Scientist: A methionine on a helix of the target, the bacterial sulfurtransferase complex subunit TusB, offers its flexible, sulfur-bearing side chain to an 80-residue minibinder.

The target sequence is: MLHLILNSPFQSQALAQALSYLQPEDELVLMQDAVIAASAPQWSEQLADIPLYVMQEDLQARGLHHRVGNVLDMAGLVALIAQKGSPRTWGG

The starting binder is: MSARSRYLEEVARRIVSIVKSSDAEEARRRFREYRREIPREYSFRGELLVFLYQEGRRELSPAQREVLEELMAELIRAGQ

The predicted pose of the binder on its target:
């Protein structure tokens, strides 16, 4: 299953809750304010061993550079959804 | 193809048509009005995003695709 995270982990439990439901075959996409989790050292260390994606548009809009995860654009997100099925959204 | 998929494909075509026939501000306005007409059981669906992207690639200029991607982000946000 694909999990889409929309809120900063500094302002919401969305990421923490998604991580508690994460199964071995699941993947994360950090979107919108959640992209800060891939940049902030405390969170990026916790995420280092998790297969995750970070939306390029949202990083650029916030002036952030990711430390972990694979950068993804809208085309890539659509491809993942086509492959993995409908995602679950956390936050927003 | 299921009845749900056919409906979602038609919704995608109508959203893309709105973007194709409107400037960015008008497209946002018309999209938000049209979204109110979509039944609750079809609100956010990954399938809809796939159809939107595919139809947008067929029908829209690069500038219009940027507008469409903004609307797709709104659908993702609303899909909670």

How do they meet?

Colleague: That methionine is target Met74, and binder Glu69 and Met72 lie against it. From binder helix 3, Val50 touches target Ile81 and Ala82, and Tyr53 covers target Ala75 and Val78. From helix 4, Ile76 meets target Met31, and Arg77 hydrogen-bonds to target Gln32. Every structure and effect on binding here comes from computation, not experiment.

Scientist: So if I introduce Gly46Gln, Ile76Leu and Gln80Leu into the binder, does binding go down?

Colleague: Yes, predicted binding drops. Gly46 grazes target Ile81, Ser86 and Pro87, so glutamine may crowd that spot, while leucine lacks the polar side chain of Gln80, which hydrogen-bonds to the backbone of target Gly91. The variant has no reliable pose, and I can't separate either effect from that of Ile76Leu.

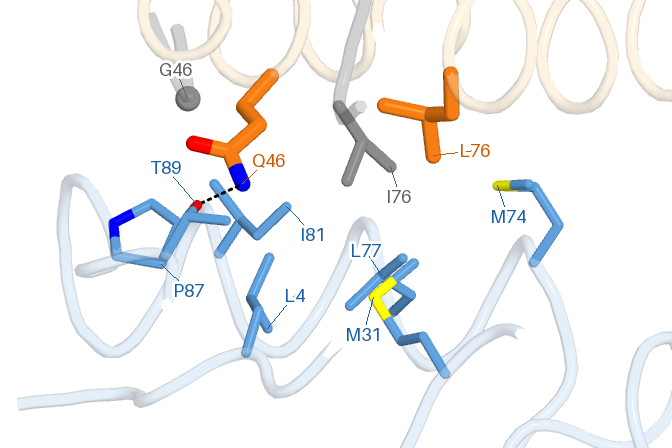
Gly46Gln and Ile76Leu near target Met31, Ile81 and Pro87, with old side chains gray, new ones orange and target residues blue. In every panel, a dashed line is a polar contact in that particular model; a bond that most other predictions lack is treated as absent in the text.

Scientist: Would the Ala24Pro, Gly46Pro and Leu49Ile variant be a stronger or a weaker candidate?

Colleague: Far stronger, by prediction, and it becomes the best design so far. Pro46 rests on target Ile81, Gly85 and Ser86, and Ile49 settles against target Val78, which leucine only brushed. The binder shifts, moving its Ile76 from target Met31 to Met74, Leu77 and Ile81 and losing its Gln80 hydrogen bond. Closer nonpolar packing probably helps. Pro24 makes no lasting contact, but no substitution is isolated.

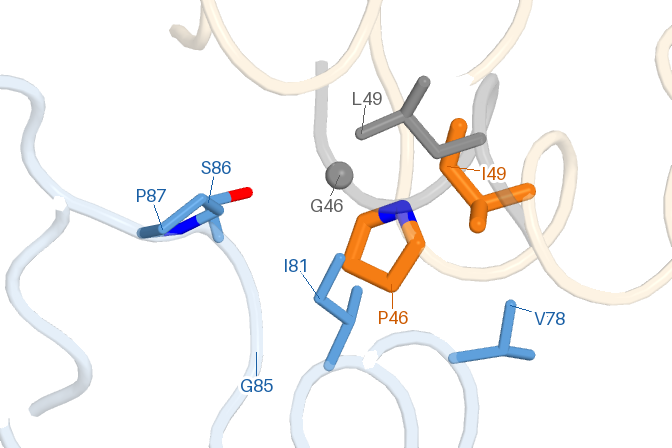
Gly46Pro and Leu49Ile with target Val78, Ile81, Gly85, Ser86 and Pro87.

Scientist: Give me a call on Phe44Ile: keep, cut, or indifferent?

Colleague: Cut; predicted binding worsens sharply. Phe44, in binder helix 3, lies against the target loop at Ser86 and Pro87. A shorter, branched isoleucine may fail to replace that broad ring face, though no dependable pose shows it.

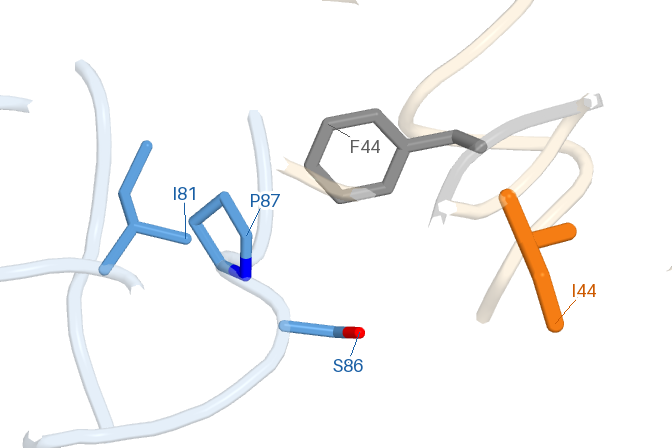
Phe44Ile with target Ile81, Ser86 and Pro87.

Scientist: Say what Arg45Phe does to the interaction with the target.

Colleague: It greatly loosens the modelled interaction. Binder Arg45 has no consistent target contact to lose, and the variant's placement is uncertain, so the contacts don't explain this.

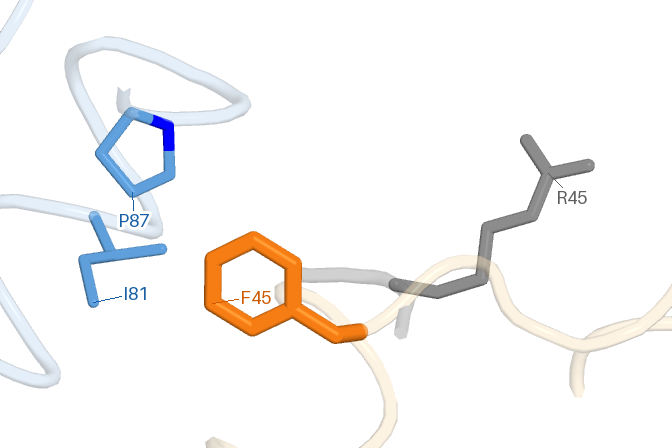
Arg45Phe with target Ile81 and Pro87.

Scientist: Do Asp23Ser, Tyr42Pro and Arg45Phe bring about stronger binding than that of the best design so far?

Colleague: No, computed binding weakens greatly, with no convincing pose. Asp23 sits in a binder loop, the others in helix 3, and none steadily touches the target. Again the contacts offer no reason.

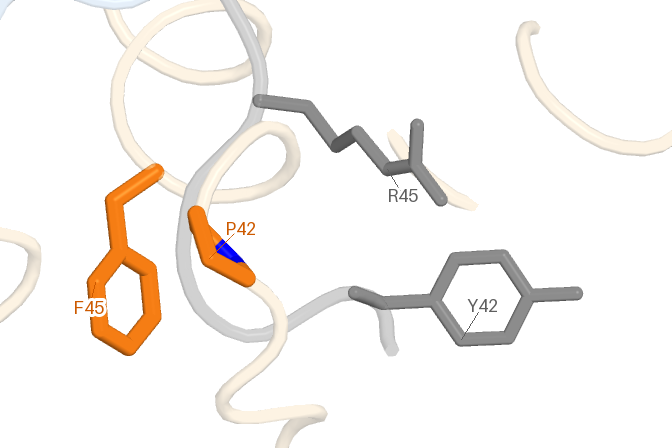
Arg45Phe and Tyr42Pro laid onto the earlier design's pose, with no target residue close enough to draw.

Scientist: If I introduce Tyr42Pro alone, does binding go down?

Colleague: Yes, it drops steeply in the prediction. Proline restricts the backbone and removes an amide hydrogen, so it might alter this end of helix 3. That is a guess, since Tyr42 has no stable target contact and the variant can't be placed reliably.

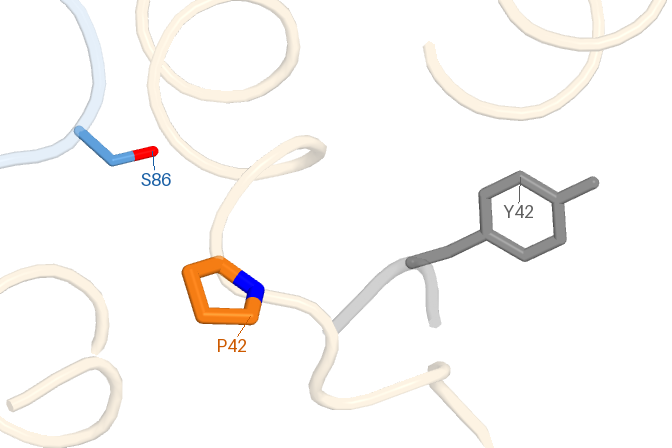
Tyr42Pro laid onto the earlier design's pose, with target Ser86.

Scientist: Would the Tyr42Pro, Ser43Arg and Arg45Phe variant be a stronger or a weaker candidate?

Colleague: Stronger, the prediction suggests, and all three carry forward. None of the old residues held a contact. Now the Pro42 backbone hydrogen-bonds to target Ser86, and Phe45 lies on target Ile81 and Pro87, while binder Phe44 leaves that loop. One ring seems to take over from another. Tyr42Pro and Arg45Phe fare badly without Ser43Arg, so their effect appears to depend on their neighbors, although Arg43 has no steady contact to show how.

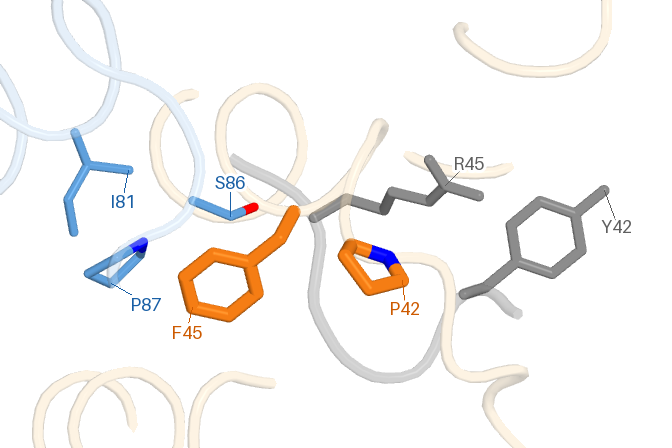
Arg45Phe and Tyr42Pro with target Ile81, Ser86 and Pro87.

Scientist: Give me a call on Phe45Asn, Glu69Tyr and Arg77Trp: keep, cut, or indifferent?

Colleague: Cut; expected binding is far worse, and the pose is unresolved. Small, polar asparagine seems a poor replacement for the ring on target Ile81 and Pro87. Bulky rings also replace Glu69, on target Met74, and Arg77, on target Leu6, Met31 and Gln32, so any of the three could contribute.

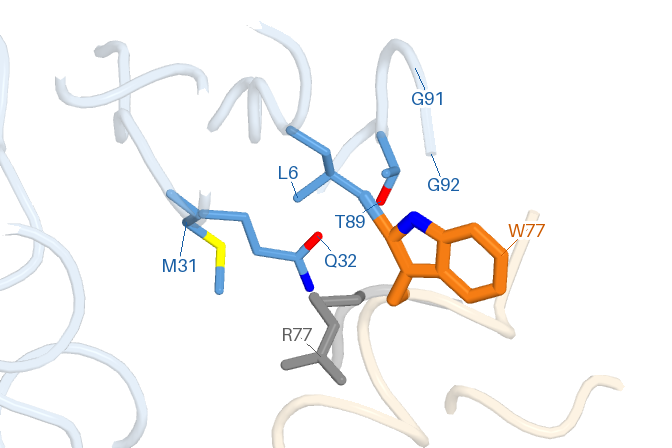
Arg77Trp with target Leu6, Met31, Gln32 and Thr89.

Scientist: Say what Arg43Lys, Val50Ala and Ile76Val do to the interaction.

Colleague: They loosen the predicted interaction severely, leaving no trustworthy pose. Valine shortens the side chain lying against target Met74, Leu77 and Ile81, perhaps opening a gap. Val50 only skims target Val78 and Ala82, and Arg43 has no regular target partner, but neither substitution can be cleared.

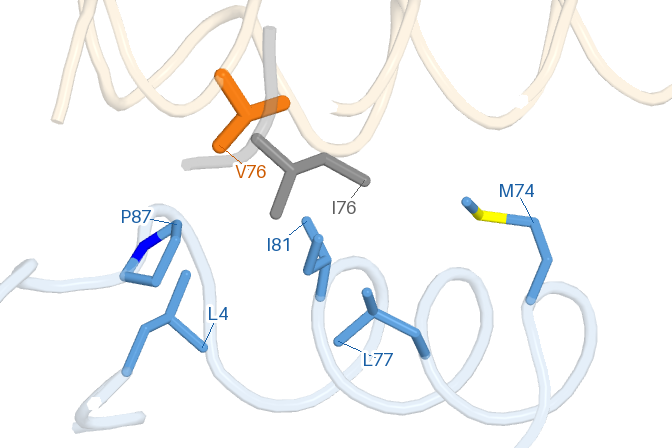
Ile76Val laid onto the earlier design's pose, with target Met74, Leu77 and Ile81.

Scientist: Does Ala73Leu bring about stronger binding than that of the best design so far?

Colleague: Yes, stronger binding is predicted, and Leu73 stays. Alanine in helix 4 hardly reaches target Met74, whereas leucine fits against it, plausibly filling spare room with nonpolar surface. Binder Ile76 gives up its contact with that methionine, and binder Phe45 gains one with target Ser86.

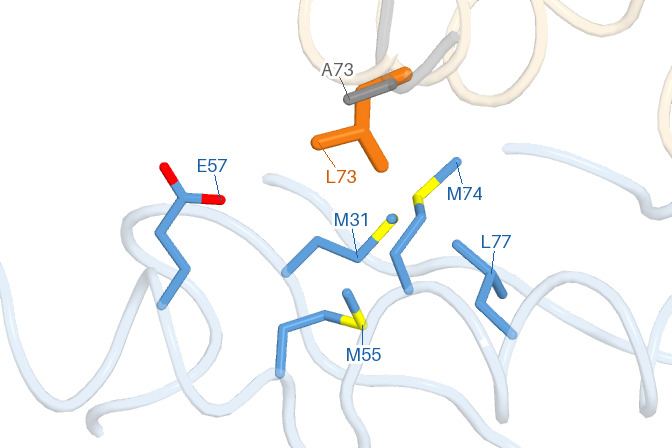
Ala73Leu with target Met31, Met55, Glu57, Met74 and Leu77.

Scientist: So if I introduce Phe45Asp, Tyr53Phe and Gly56Ala, does binding go down?

Colleague: Yes, computed binding falls a long way. Aspartate brings a charge where the ring covered target Ile81, Ser86 and Pro87, and burying charge is usually costly. Tyr53, on target Met74, Ala75 and Val78, also loses its hydroxyl, while Gly56 has no firm contact. Without a credible pose, the cause stays open.

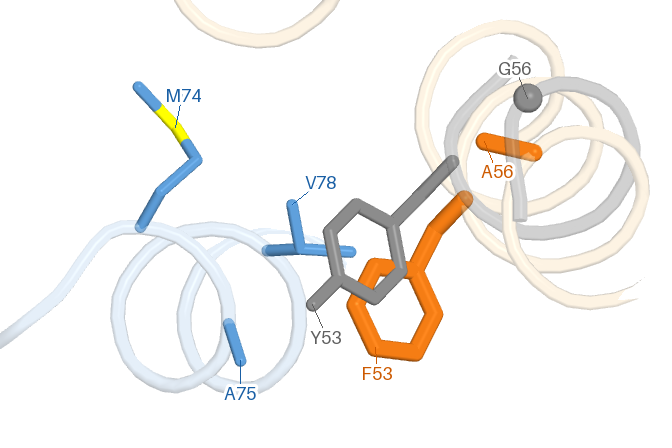
Tyr53Phe and Gly56Ala with target Met74, Ala75 and Val78.

Scientist: Would the Glu69Asp, Met72Leu and Arg77Trp variant be a stronger or a weaker candidate?

Colleague: Much weaker, as modelled. The shorter Asp69 nearly loses target Met74, though Leu72 still touches it. Trp77 keeps arginine's contacts with target Leu6, Gln32 and Thr89 and adds Met31. Elsewhere binder Val50 gains target Ala82, but binder Phe45 comes off target Ile81 and Pro87. The lost packing seems to outweigh the gains.

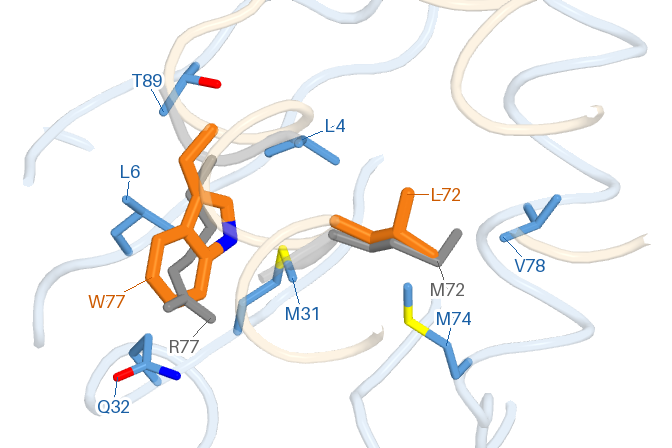
Arg77Trp and Met72Leu with target Leu6, Met31, Gln32, Met74 and Thr89.

Scientist: Give me a call on Met72Ala: keep, cut, or indifferent?

Colleague: Cut; predicted binding suffers badly, and no clear pose emerges. Binder Met72 reaches from helix 4 to target Met74, and alanine's lone methyl group is probably too short to supply that packing.

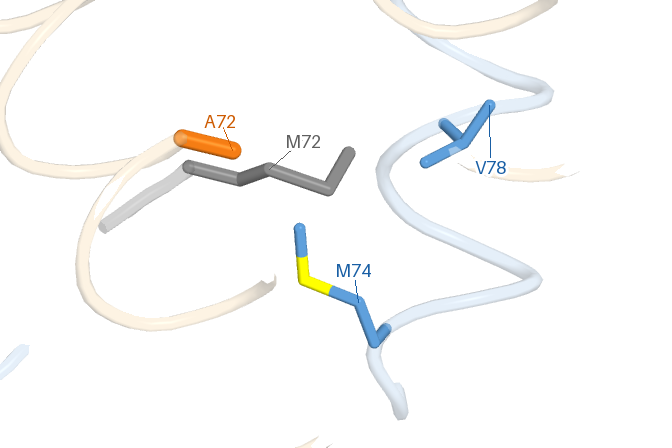
Met72Ala laid onto the earlier design's pose, with target Met74 and Val78.

Scientist: Say what Leu73Tyr does to the interaction.

Colleague: It loosens the computed interaction. Tyrosine keeps leucine's contact with target Met74, adds Met31, Met55, Glu57, Asp58 and Leu77, and hydrogen-bonds to Asp58, while binder Phe45 loses target Ser86. Perhaps displacing water from those acidic residues, or accommodating the ring, costs more than the new contacts return.

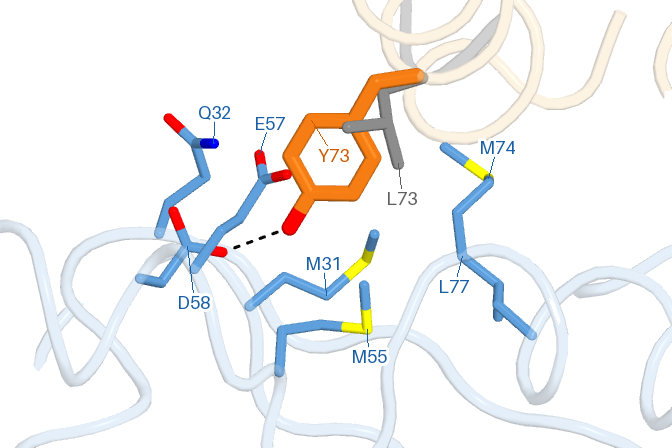
Leu73Tyr with target Met31, Met55, Glu57, Asp58, Met74 and Leu77.

Scientist: Do Phe45Asn, Tyr53Leu and Arg77Met bring about stronger binding than that of the best design so far?

Colleague: No, binding is expected to weaken greatly. Helix 3 loses two rings, one over target Ile81, Ser86 and Pro87, the other over target Met74, Ala75 and Val78. Methionine also replaces the arginine beside target Leu6 and Gln32. Reduced aromatic coverage is a plausible cause, but the pose is too uncertain to tell.

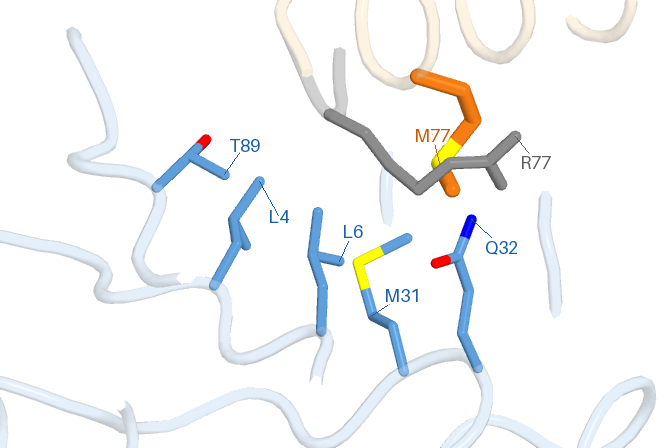
Arg77Met with target Leu6, Met31, Gln32 and Thr89.

Scientist: If I introduce Pro46Gly, Ile49Tyr and Met72Ala, does binding go down?

Colleague: Yes, modelled binding drops heavily, and the binder sits differently. Position 46 leaves target Ile81 and Gly85 and merely brushes Met74 and Val78. Position 49 trades target Val78 for Leu4 and Pro87, and Ala72 loses target Met74. Shrinking two side chains while enlarging another probably spoils the fit.

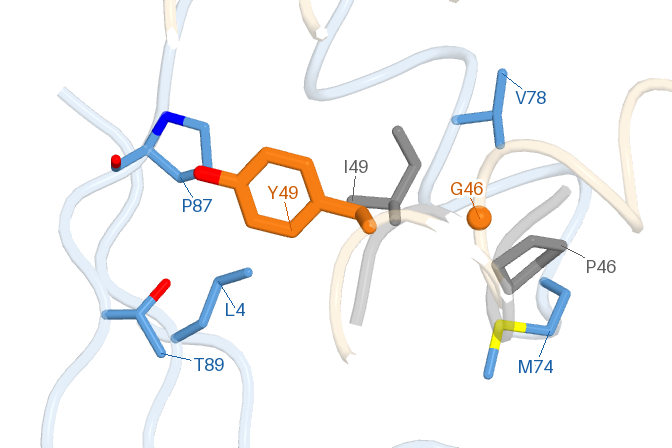
Pro46Gly and Ile49Tyr, with the old binder laid onto the new pose, near target Leu4, Met74, Val78 and Pro87.

Scientist: Which design comes out best overall?

Colleague: The one carrying Ala24Pro, Tyr42Pro, Ser43Arg, Arg45Phe, Gly46Pro, Leu49Ile and Ala73Leu. Its predicted binding is far better than the starting binder's, and its interface is modelled with confidence.

Its sequence is: MSARSRYLEEVARRIVSIVKSSDPEEARRRFREYRREIPREPRFFPELIVFLYQEGRRELSPAQREVLEELMLELIRAGQ

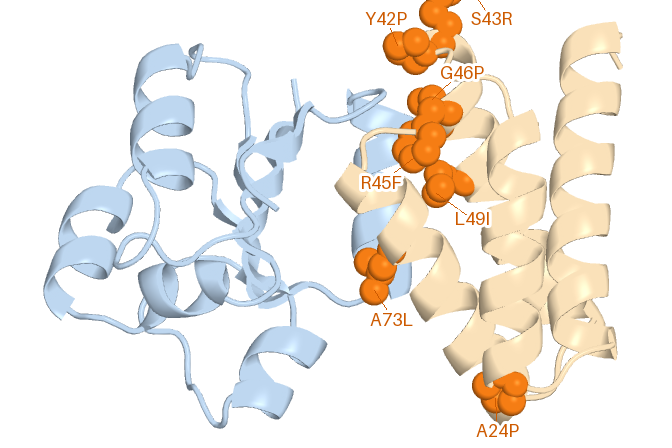
The whole final complex, with the target pale blue, the binder pale orange and side chains that differ from the start as orange spheres.

Scientist: What does this target want from a binder?

Colleague: The predictions favor closely fitted, mostly nonpolar cover along the target helix from Met74 to Ile81 and onto the following loop. Around target Met74, they favor a long side chain at binder 72 and leucine over alanine or tyrosine at 73, both supported by single substitutions, with Glu69 alongside.

The rest of the evidence comes from grouped substitutions and is less certain. It favors binder rings at 45, on target Ile81 and Pro87, and at 53, on target Met74, Ala75 and Val78, though Phe45 is gained only together with Pro42 and Arg43. Compact Pro46 suits target Ile81 and Gly85, branched Ile49 suits target Val78, and Ile76 suits target Leu77 and Ile81. Binder Arg77 lies along target Leu6 and Gln32, with a backbone hydrogen bond to Thr89.

The predictions disfavor trimming these packing side chains, putting a small polar residue at 45, or adding bulky rings to helix 4, even when they touch more of the target.